# Shaping a helical minibinder against a peroxiredoxin

The target was a thioredoxin-dependent peroxiredoxin, an enzyme that reduces peroxides through a reactive cysteine. Nothing was measured in a laboratory: both the structures and the effect of each change were computed.

Target sequence: MSVETDQPAPDFSMPTDGGGHVSLADLKGKTVVLYFYPKDDTSGCTKEAIAFKEALADFEAAGAVIVGVSKDPVTKHDKFKTKHDLPFTLASDADGDVCERYGVWTEKSMYGKTYMGIERTTVLIDGAGVVRRVWPKVKVAGHAEAVLEAVRGLD

Starting binder: DYIKEFLRLFKKAKRLAFKNADKDEIRKAMAEFYRFSKKIPKKEKRSKEFQKIELEAIEELADIQLD

Here is the predicted structure of the unmutated complex.
């Protein structure tokens, strides 16, 4: 894992759903839940997004914003967001190297085929841009609750 | 038609996962998909059309949360 607790978060600047843009600099002063997921509209990624959606009010009350990142293009993010009525930012690393810089772009193997993909990972970044917690190899069940607990613990 | 059956078995496993079907039912559907995929001749797997649908299926099924 190239991202480490108590170190500056690797920088990012990405296009988002809705024709927008997000950067680490834009988010200064806010706690950032930066979660990396393999692919829009798969069963696990959908469950994870819905879990974050269901807890969003609690995250906002704790001063946090949620940014989901994948290598899907922004047009797929728009569809994914509309399909599940997702209320937080989906950022596209399709043309960038943010996933690589965060150390989440890895070789995967399934049924004798190898391919590059995102290792499901969540990075908690405080308002000063410092990494406070990393969850590598995330299992979706219970994850949004664990992240919220950690966000609340920053205070 | 290999592509049609490949897509049918992929979509069966995908649907079961999305509706949170019994884990053994999901595992059985995934096993059926993989067994059929193994039977597809290498000639058919070289096509650009198949390679695209194969990558999408692999990425989707790899994301199924069974644990």
């Amino acid at each position: 894992m190239s991202v480490e607790t108590d170190q500056p978060a690797p920088d990012f600047s990405m296009p988002t759903d809705g024709g927008g843009h997000v950067s680490l600099a834009d988010l200064k002063g806010k706690t950032v839940v930066l979660y990396f997921y393999p692919k829009d509209d798969t069963s696990g990624c959908t469950k994870e997004a819905i879990a974050f959606k269901e807890a969003l009010a609690d995250f906002e009350a704790a001063g946090a914003v949620i940014v989901g990142v994948s290598k899907d293009p922004v047009t797929k993010h728009d569809k994914f967001k509309t399909k599940h009525d997702l209320p937080f930012t989906l950022a596209s690393d399709a043309d960038g190297d943010v996933c690589e810089r965060y150390g989440v772009w890895t070789e995967k193997s399934m049924y004798g085929k190898t391919y590059m993909g995102i290792e499901r990972t969540t990075v908690l970044i405080d308002g000063a841009g410092v990494v406070r917690r990393v969850w590598p190899k995330v299992k979706v069940a219970g994850h949004a609750e664990a992240v919220l607990e950690a966000v609340r613990g920053l205070d | 038609d290999y592509i049609k059956e490949f897509l049918r078995l992929f979509k069966k496993a995908k649907r079961l996962a999305f509706k949170n079907a019994d884990k053994d039912e999901i595992r059985k559907a995934m096993a059926e998909f993989y067994r059929f995929s193994k039977k597809i001749p290498k000639k058919e797997k070289r096509s650009k059309e198949f390679q695209k649908i194969e990558l999408e299926a692999i990425e989707e099924l790899a994301d199924i949360q069974l644990d």

The 67-residue binder laid its fourth helix across the target, from Met110, Lys113 and Tyr115 to Lys39 and Thr42. On that helix, Asp63 met the start of the target helix bearing Gly44 and Cys45. The binder's Phe18 and Asn20 lay against the same target helix, its Tyr34 rested on target Met110 and Tyr111, and its Gln65 reached target Val140.

Each trial altered the best design so far, called the reference, and was judged against it. Substitutions always refer to the binder.

## Trial 1: Glu59→Gln and Asp63→Asn

Both substitutions turned a fourth-helix acid into an amide. Glu59 had formed a salt bridge with target Lys39 and packed against Tyr115. Asp63 had paired with target Arg120 and hydrogen-bonded to Thr42 and the Gly44–Cys45 backbone.

Once both were made, the predicted interaction was essentially preserved, and the reference stood. Gln59 retained only target Tyr115, and Asn63 merely rested on Pro38. The contacts did not explain why losing those polar bonds cost so little.

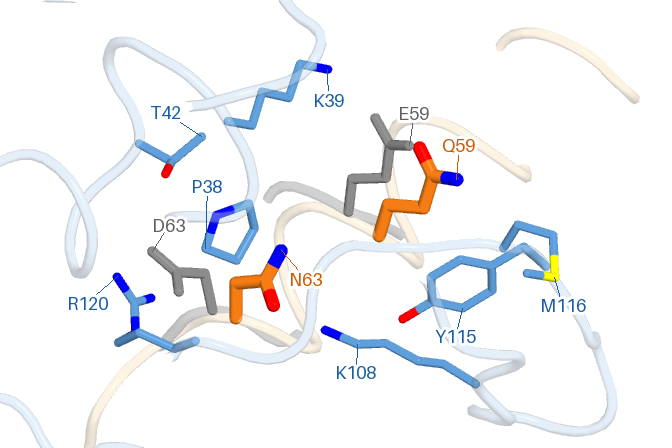
Glu59→Gln and Asp63→Asn near target Pro38, Lys39, Tyr115 and Arg120, with old side chains gray, new ones orange and target residues blue. Dashes in these pictures mark polar contacts in a single prediction; the description keeps to bonds found in a majority of the models.

## Trial 2: Phe18→Met and Glu60→Asp

Phe18, in the first helix, had covered target Thr42, Ser43 and Thr46. Glu60, in the fourth, had also leaned on Thr42.

Swapping in this pair gave a stronger predicted binder, which became the reference. Met18 lay on target Ser43 and Thr46, while Asp60 kept Thr42 and added a salt bridge to Lys39. New hydrogen bonds joined binder Lys14 to the backbone of target Asp41, and the backbone of binder Asp63 to that of Gly44. A flexible methionine and a shorter acid may have seated the helices better, though their shares could not be separated.

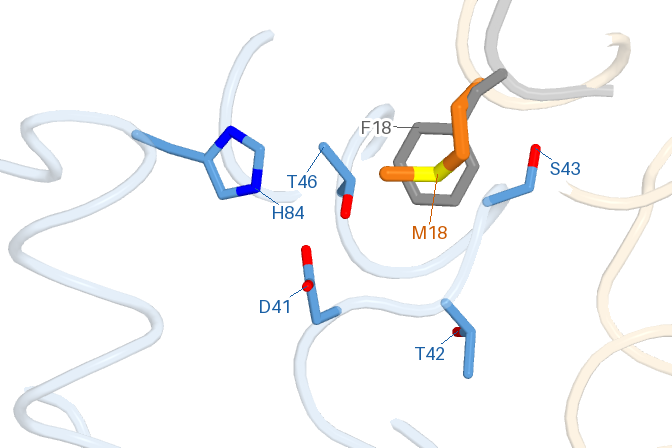
Phe18→Met beside target Thr42, Ser43 and Thr46.

## Trial 3: Ile58→Met and Asp63→Asn

Ile58, in the fourth helix, had packed against target Met110 and Lys113, while Asp63 held its polar network.

The pair appeared to hurt modelled binding and was dropped. Met58 touched only target Met110. Asn63 kept the backbone bond to target Gly44 but traded the side-chain network for Pro38. Since Asn63 had been tolerated alongside Gln59, suspicion fell partly on Met58, although the reference had changed in between.

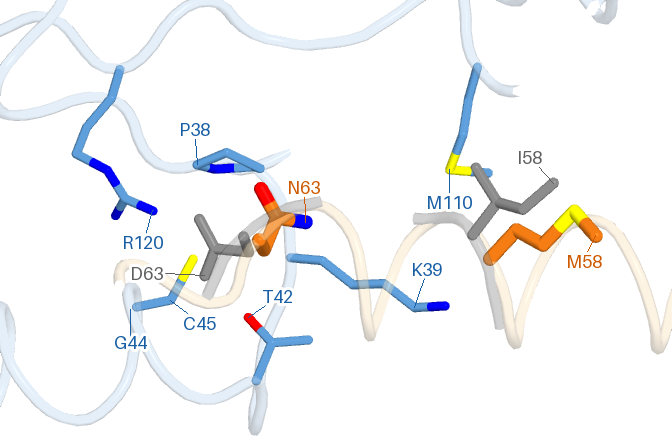
Ile58→Met and Asp63→Asn near target Thr42, Cys45, Met110 and Arg120.

## Trial 4: Glu56→Met and Ile58→Phe

Glu56, also in the fourth helix, had only grazed target Lys39. Ile58 had spanned target Met110 and Lys113.

With these in place, the predicted interaction was undermined, and neither was kept. Met56 remained peripheral, Phe58 touched only target Lys113, and binder Asp60 lost its salt bridge. Like methionine, the ring perhaps fitted this surface less well than a compact, branched isoleucine.

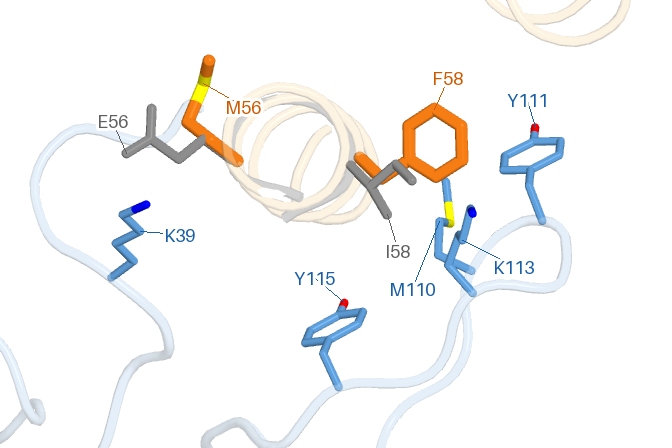
Glu56→Met and Ile58→Phe near target Lys39, Met110 and Lys113.

## Trial 5: Gln65→Asp

Gln65, just beyond the fourth helix, had packed on target Val140 and hydrogen-bonded to its backbone.

Aspartate left the binder with weaker expected affinity and was discarded. It made no stable contact with the target, probably because it was shorter and lacked the amide's hydrogen-bond donor.

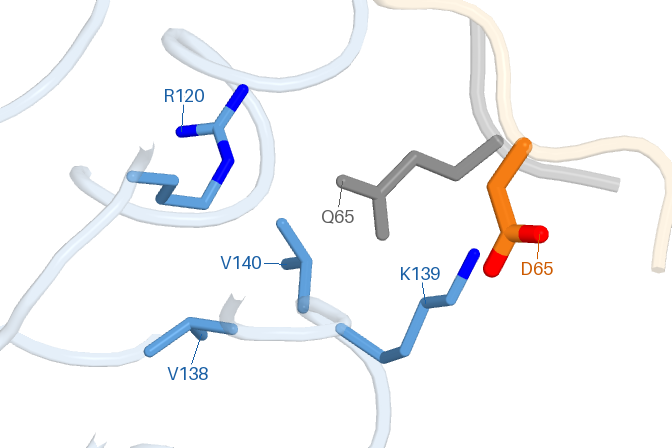
Gln65→Asp near target Arg120, Lys139 and Val140.

## Trial 6: Met18→Gln and Ala62→Ile

Met18 had rested on target Ser43 and Thr46, and Ala62, in the fourth helix, on target Met110.

The combination seemed to damage predicted binding severely and was rejected. Gln18 only brushed target Asp41 and Lys83, while Ile62 still met Met110. Binder Lys14 lost its hydrogen bond, and binder Glu59 left target Tyr115. Lost nonpolar packing at 18 and crowding at 62 were both plausible causes.

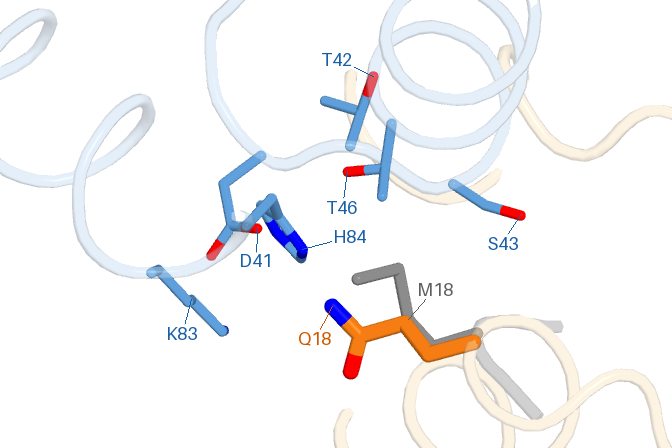
Met18→Gln near target Asp41, Ser43, Thr46 and Lys83.

## Trial 7: Tyr34→Glu

In the reference, Tyr34 of the second helix had packed against target Tyr111.

Once glutamate was introduced, the predicted interaction was strengthened, and this design became the reference. Glu34 still touched target Tyr111, now joined by binder Phe33 and Leu61. Removing the bulky ring apparently let the target's tyrosine settle against these hydrophobic residues.

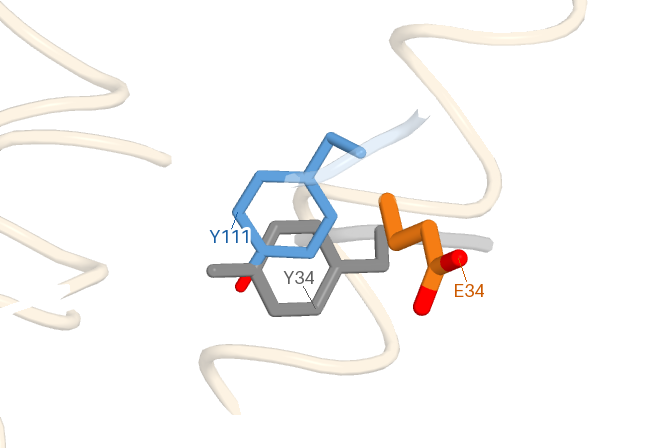
Tyr34→Glu beside target Tyr111.

## Trial 8: Lys14→Ala and Asp60→Tyr

Lys14, in the first helix, had bonded to the backbone of target Asp41. Asp60 had engaged target Lys39 and Thr42.

Swapping in both left an equally good predicted binder, so the reference was retained. Ala14 made no lasting contact, Tyr60 kept only target Thr42, and binder Asp63 lost its backbone-to-backbone bond. Either these polar links were worth little, or the tyrosine's packing compensated.

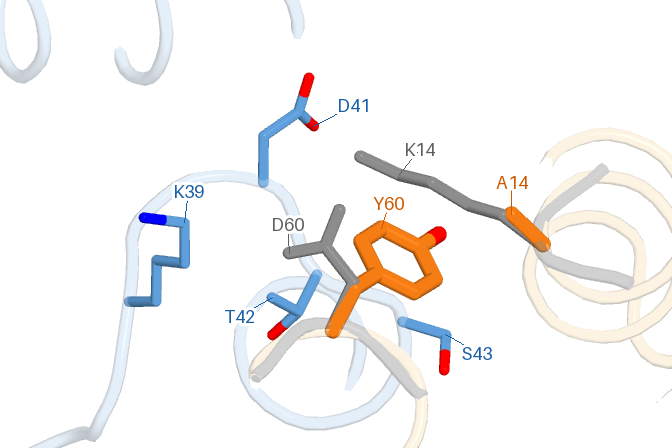
Lys14→Ala and Asp60→Tyr near target Lys39, Asp41 and Thr42.

## Trial 9: Ala17→Gly and Glu59→Gln

Ala17, in the first helix, had scarcely reached target Ser43 and Lys47. Glu59 had paired with target Lys39 and packed on Tyr115.

The pair appeared to help modelled binding and was carried forward. The Gly17 backbone hydrogen-bonded to target Ser43, and Gln59 kept Tyr115 without the salt bridge. Binder Met18 gained target Thr42, binder Gln65 gained Gly44, and the binder's Glu56 backbone bonded to Lys39. Losing a methyl group may have allowed a closer approach, but neither substitution was tested alone.

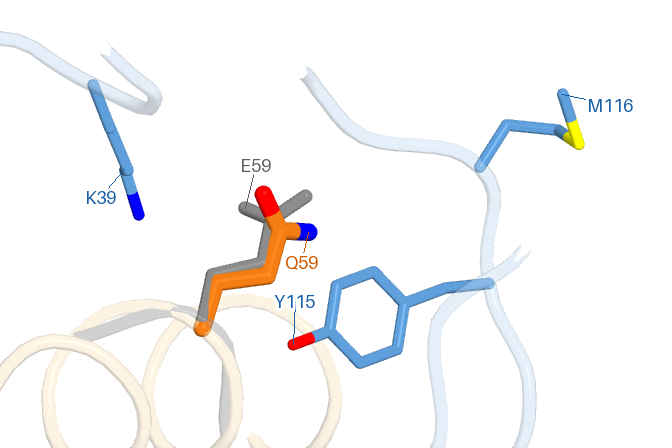
Glu59→Gln beside target Lys39 and Tyr115.

## Trial 10: Phe33→Leu

Phe33, in the second helix, had packed against target Tyr111.

With leucine there, the predicted interaction was weakened, and phenylalanine stayed. Leu33 had no steady contact, and binder Glu34 and Leu61 also lost target Tyr111, although Ile58 picked it up. The aromatic ring probably organized this cluster.

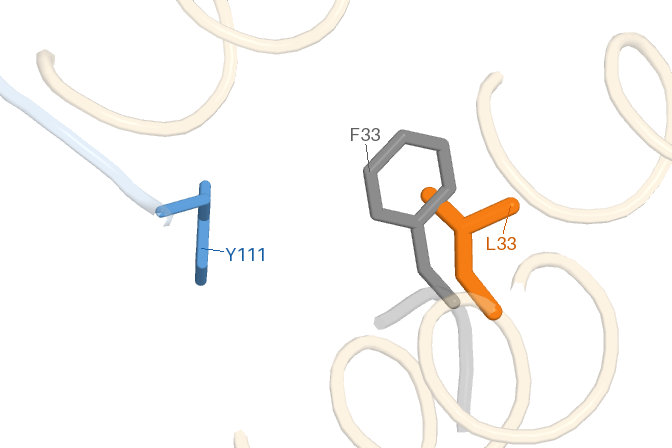
Phe33→Leu beside target Tyr111.

## Trial 11: Phe6→Tyr

Phe6, in the first helix, had made no steady contact with the target.

Tyrosine left expected affinity about the same and was not adopted. It too lay away from the interface, where an added hydroxyl presumably had little to offer.

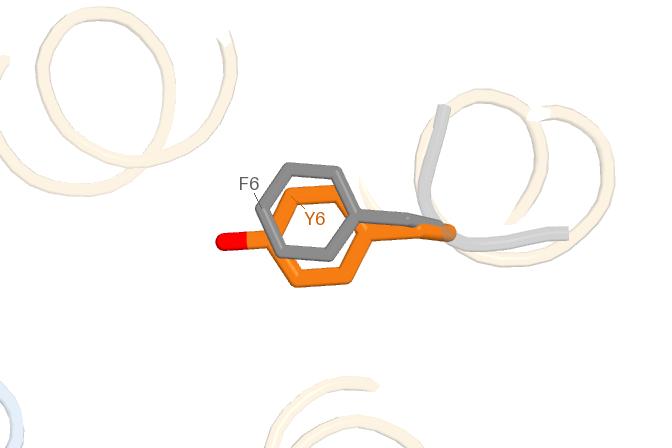
Phe6→Tyr, with no target residue close enough to be drawn.

## Trial 12: Asp60→Ser and Leu61→Ile

Asp60 had engaged target Lys39 and Thr42, and its neighbor Leu61 had packed on target Tyr111.

These substitutions seemed to hurt predicted binding and were dropped. Ser60 barely reached target Thr42, while Ile61 kept Tyr111. The backbone bonds of binder Gly17 and Glu56 disappeared, though Glu56 took over the salt bridge to target Lys39. As Tyr60 had been tolerated, lost packing at 60 or altered shape at 61 was a likelier cause than lost charge.

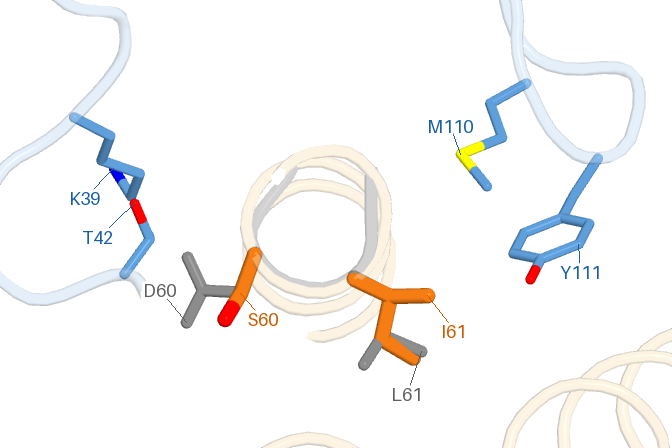
Asp60→Ser and Leu61→Ile near target Lys39, Thr42 and Tyr111.

## Trial 13: Met30→Ile and Glu56→Tyr

Met30, in the second helix, had skimmed target Met110 and Tyr111. Glu56 had bonded through its backbone to target Lys39.

Once both were made, the predicted interaction was badly undermined, and the reference stood. Tyr56 kept the bond and added packing on target Lys39. Ile30 packed on target Tyr111, but binder Phe33 lost it. Disturbing that cluster may have contributed, though the contacts hardly explained so large a decline.

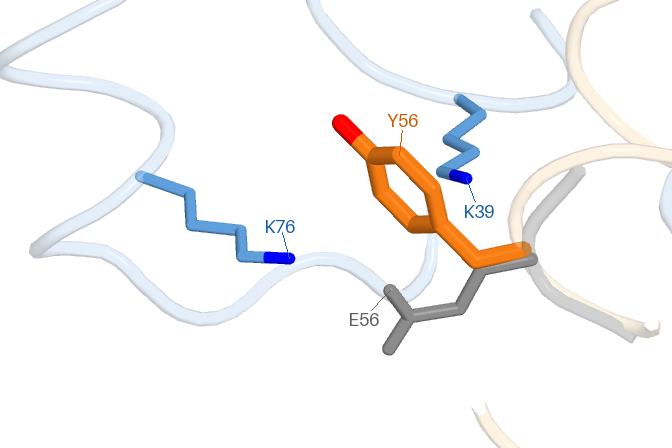
Glu56→Tyr near target Lys39 and Lys76.

## Trial 14: Gln65→Lys

Gln65 had by now been packing on target Gly44 and Val140.

Swapping in lysine produced a weaker predicted binder, which was set aside. Like aspartate, Lys65 found no stable partner. With both charges disfavored, the site seemed to suit a neutral amide.

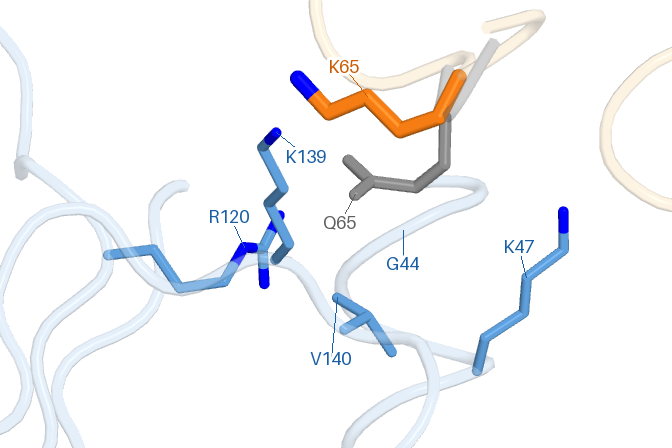
Gln65→Lys near target Gly44, Arg120 and Val140.

## Trial 15: Asn20→Gln

Asn20, in the loop after the first helix, had hydrogen-bonded to target Lys47.

The substitution appeared neutral for modelled binding and was not kept. Gln20 only grazed target Lys47, and binder Glu56 lost its backbone bond, suggesting that neither link was essential.

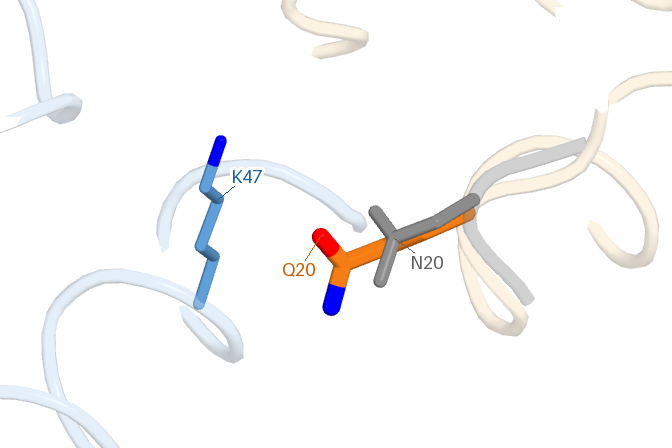
Asn20→Gln beside target Lys47.

## Trial 16: Leu55→Ile

Leu55, in the fourth helix, had packed against target Tyr115.

With isoleucine in place, the predicted interaction was preserved, and the reference remained. Ile55 merely brushed target Thr114, and binder Leu61 and Ala62 lost their packing. Binder Glu54 settled against target Lys113, perhaps offsetting these losses.

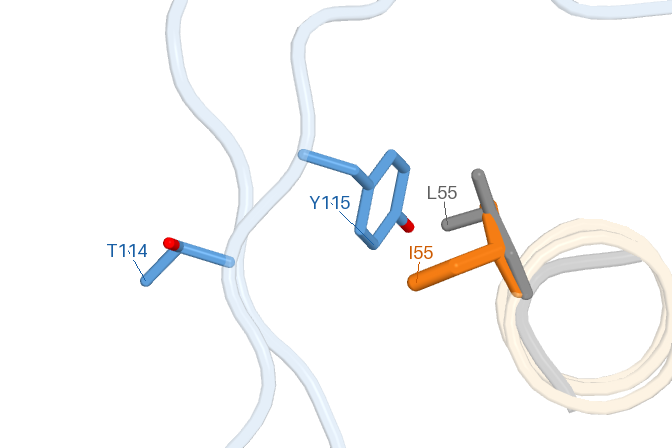
Leu55→Ile near target Thr114 and Tyr115.

## Trial 17: Met18→Gln

Met18 had covered target Thr42, Ser43 and Thr46.

Glutamine alone left the binder with lower expected affinity and was rejected. Gln18 scarcely touched target Asp41 and Ser43, and binder Lys14 again lost its hydrogen bond. Because the two side chains are similar in length, methionine's nonpolar character was probably what mattered.

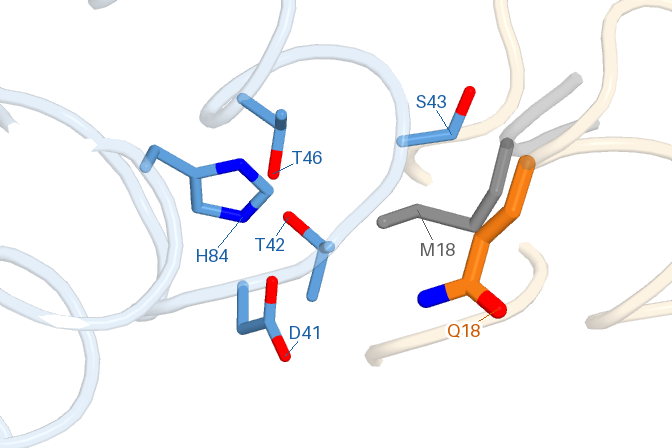
Met18→Gln near target Asp41, Thr42, Ser43 and Thr46.

## Trial 18: Gly17→Leu and Glu54→Gln

The Gly17 backbone had bonded to target Ser43. Glu54, in the fourth helix, had formed a salt bridge with target Lys113.

The pair seemed to hurt predicted binding greatly and was discarded. Leu17 lost the bond, Gln54 only packed on target Lys113, and binder Phe33 and Leu61 left Tyr111. Leucine may have pushed the first helix away, but the lost salt bridge could also have been responsible.

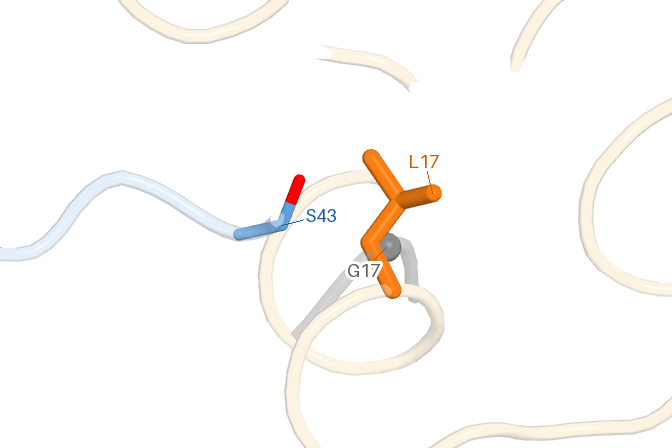
Gly17→Leu beside target Ser43.

## Trial 19: Asn20→Trp

Asn20 had retained its hydrogen bond to target Lys47.

Once tryptophan was introduced, the predicted interaction was about the same, and the reference stood. Trp20 bonded to target Ser43 and packed on Thr46 and Lys47, while binder Gln65 lost Val140. This loop position seemed permissive, with extra bulk bringing no net gain.

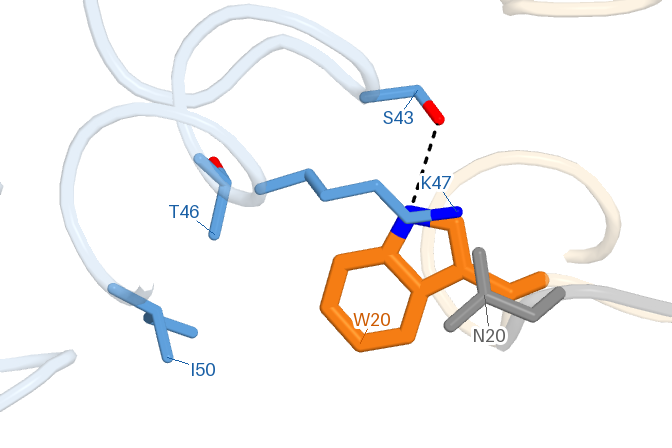
Asn20→Trp near target Ser43, Thr46 and Lys47.

## The resulting design

The best design came from trial 9 and carried Ala17→Gly, Phe18→Met, Tyr34→Glu, Glu59→Gln and Glu60→Asp. Its interface was modelled with confidence, and its predicted binding was far better than the start's.

Final binder: DYIKEFLRLFKKAKRLGMKNADKDEIRKAMAEFERFSKKIPKKEKRSKEFQKIELEAIQDLADIQLD

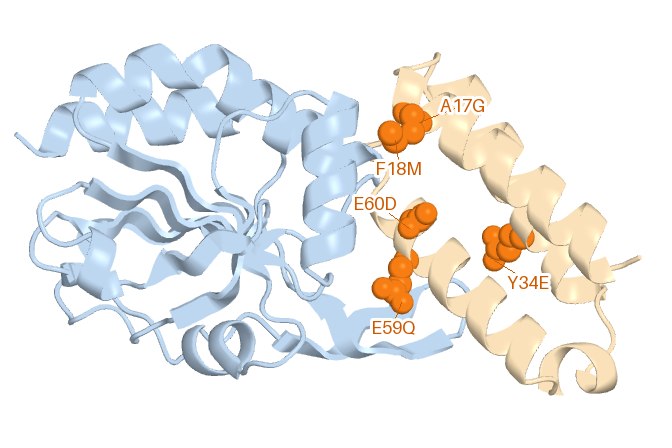
The final complex, with the target pale blue, the binder pale orange and the side chains that differ from the start as orange spheres.

## What the target asks of a binder

Against target Thr42, Ser43 and Thr46, the predictions favored nonpolar methionine at binder position 18, with glycine at 17 permitting a backbone hydrogen bond. At target Tyr111, they favored an aromatic ring at 33, with glutamate rather than tyrosine at 34. Near target Val140, they favored neutral glutamine at 65. The preferences at 18, 33, 34 and 65 each rested on single substitutions.

Evidence along the fourth helix was less direct. The favored design placed Ile58 and Ala62 on target Met110, Leu61 on Tyr111, Glu54 by Lys113 and Asp60 against Lys39 and Thr42. Its Asp63 tied together target Thr42, Gly44, Cys45 and Arg120, though that network was never shown to be indispensable. Binder positions 6, 14, 20, 55 and 59 tolerated the changes tried.

The predictions argued against glutamine at 18, leucine at 33 and either charge at 65 and, more tentatively, against larger side chains at 17, 56, 58 and 62. Overall, they favored close fit over added bulk or the retention of every salt bridge.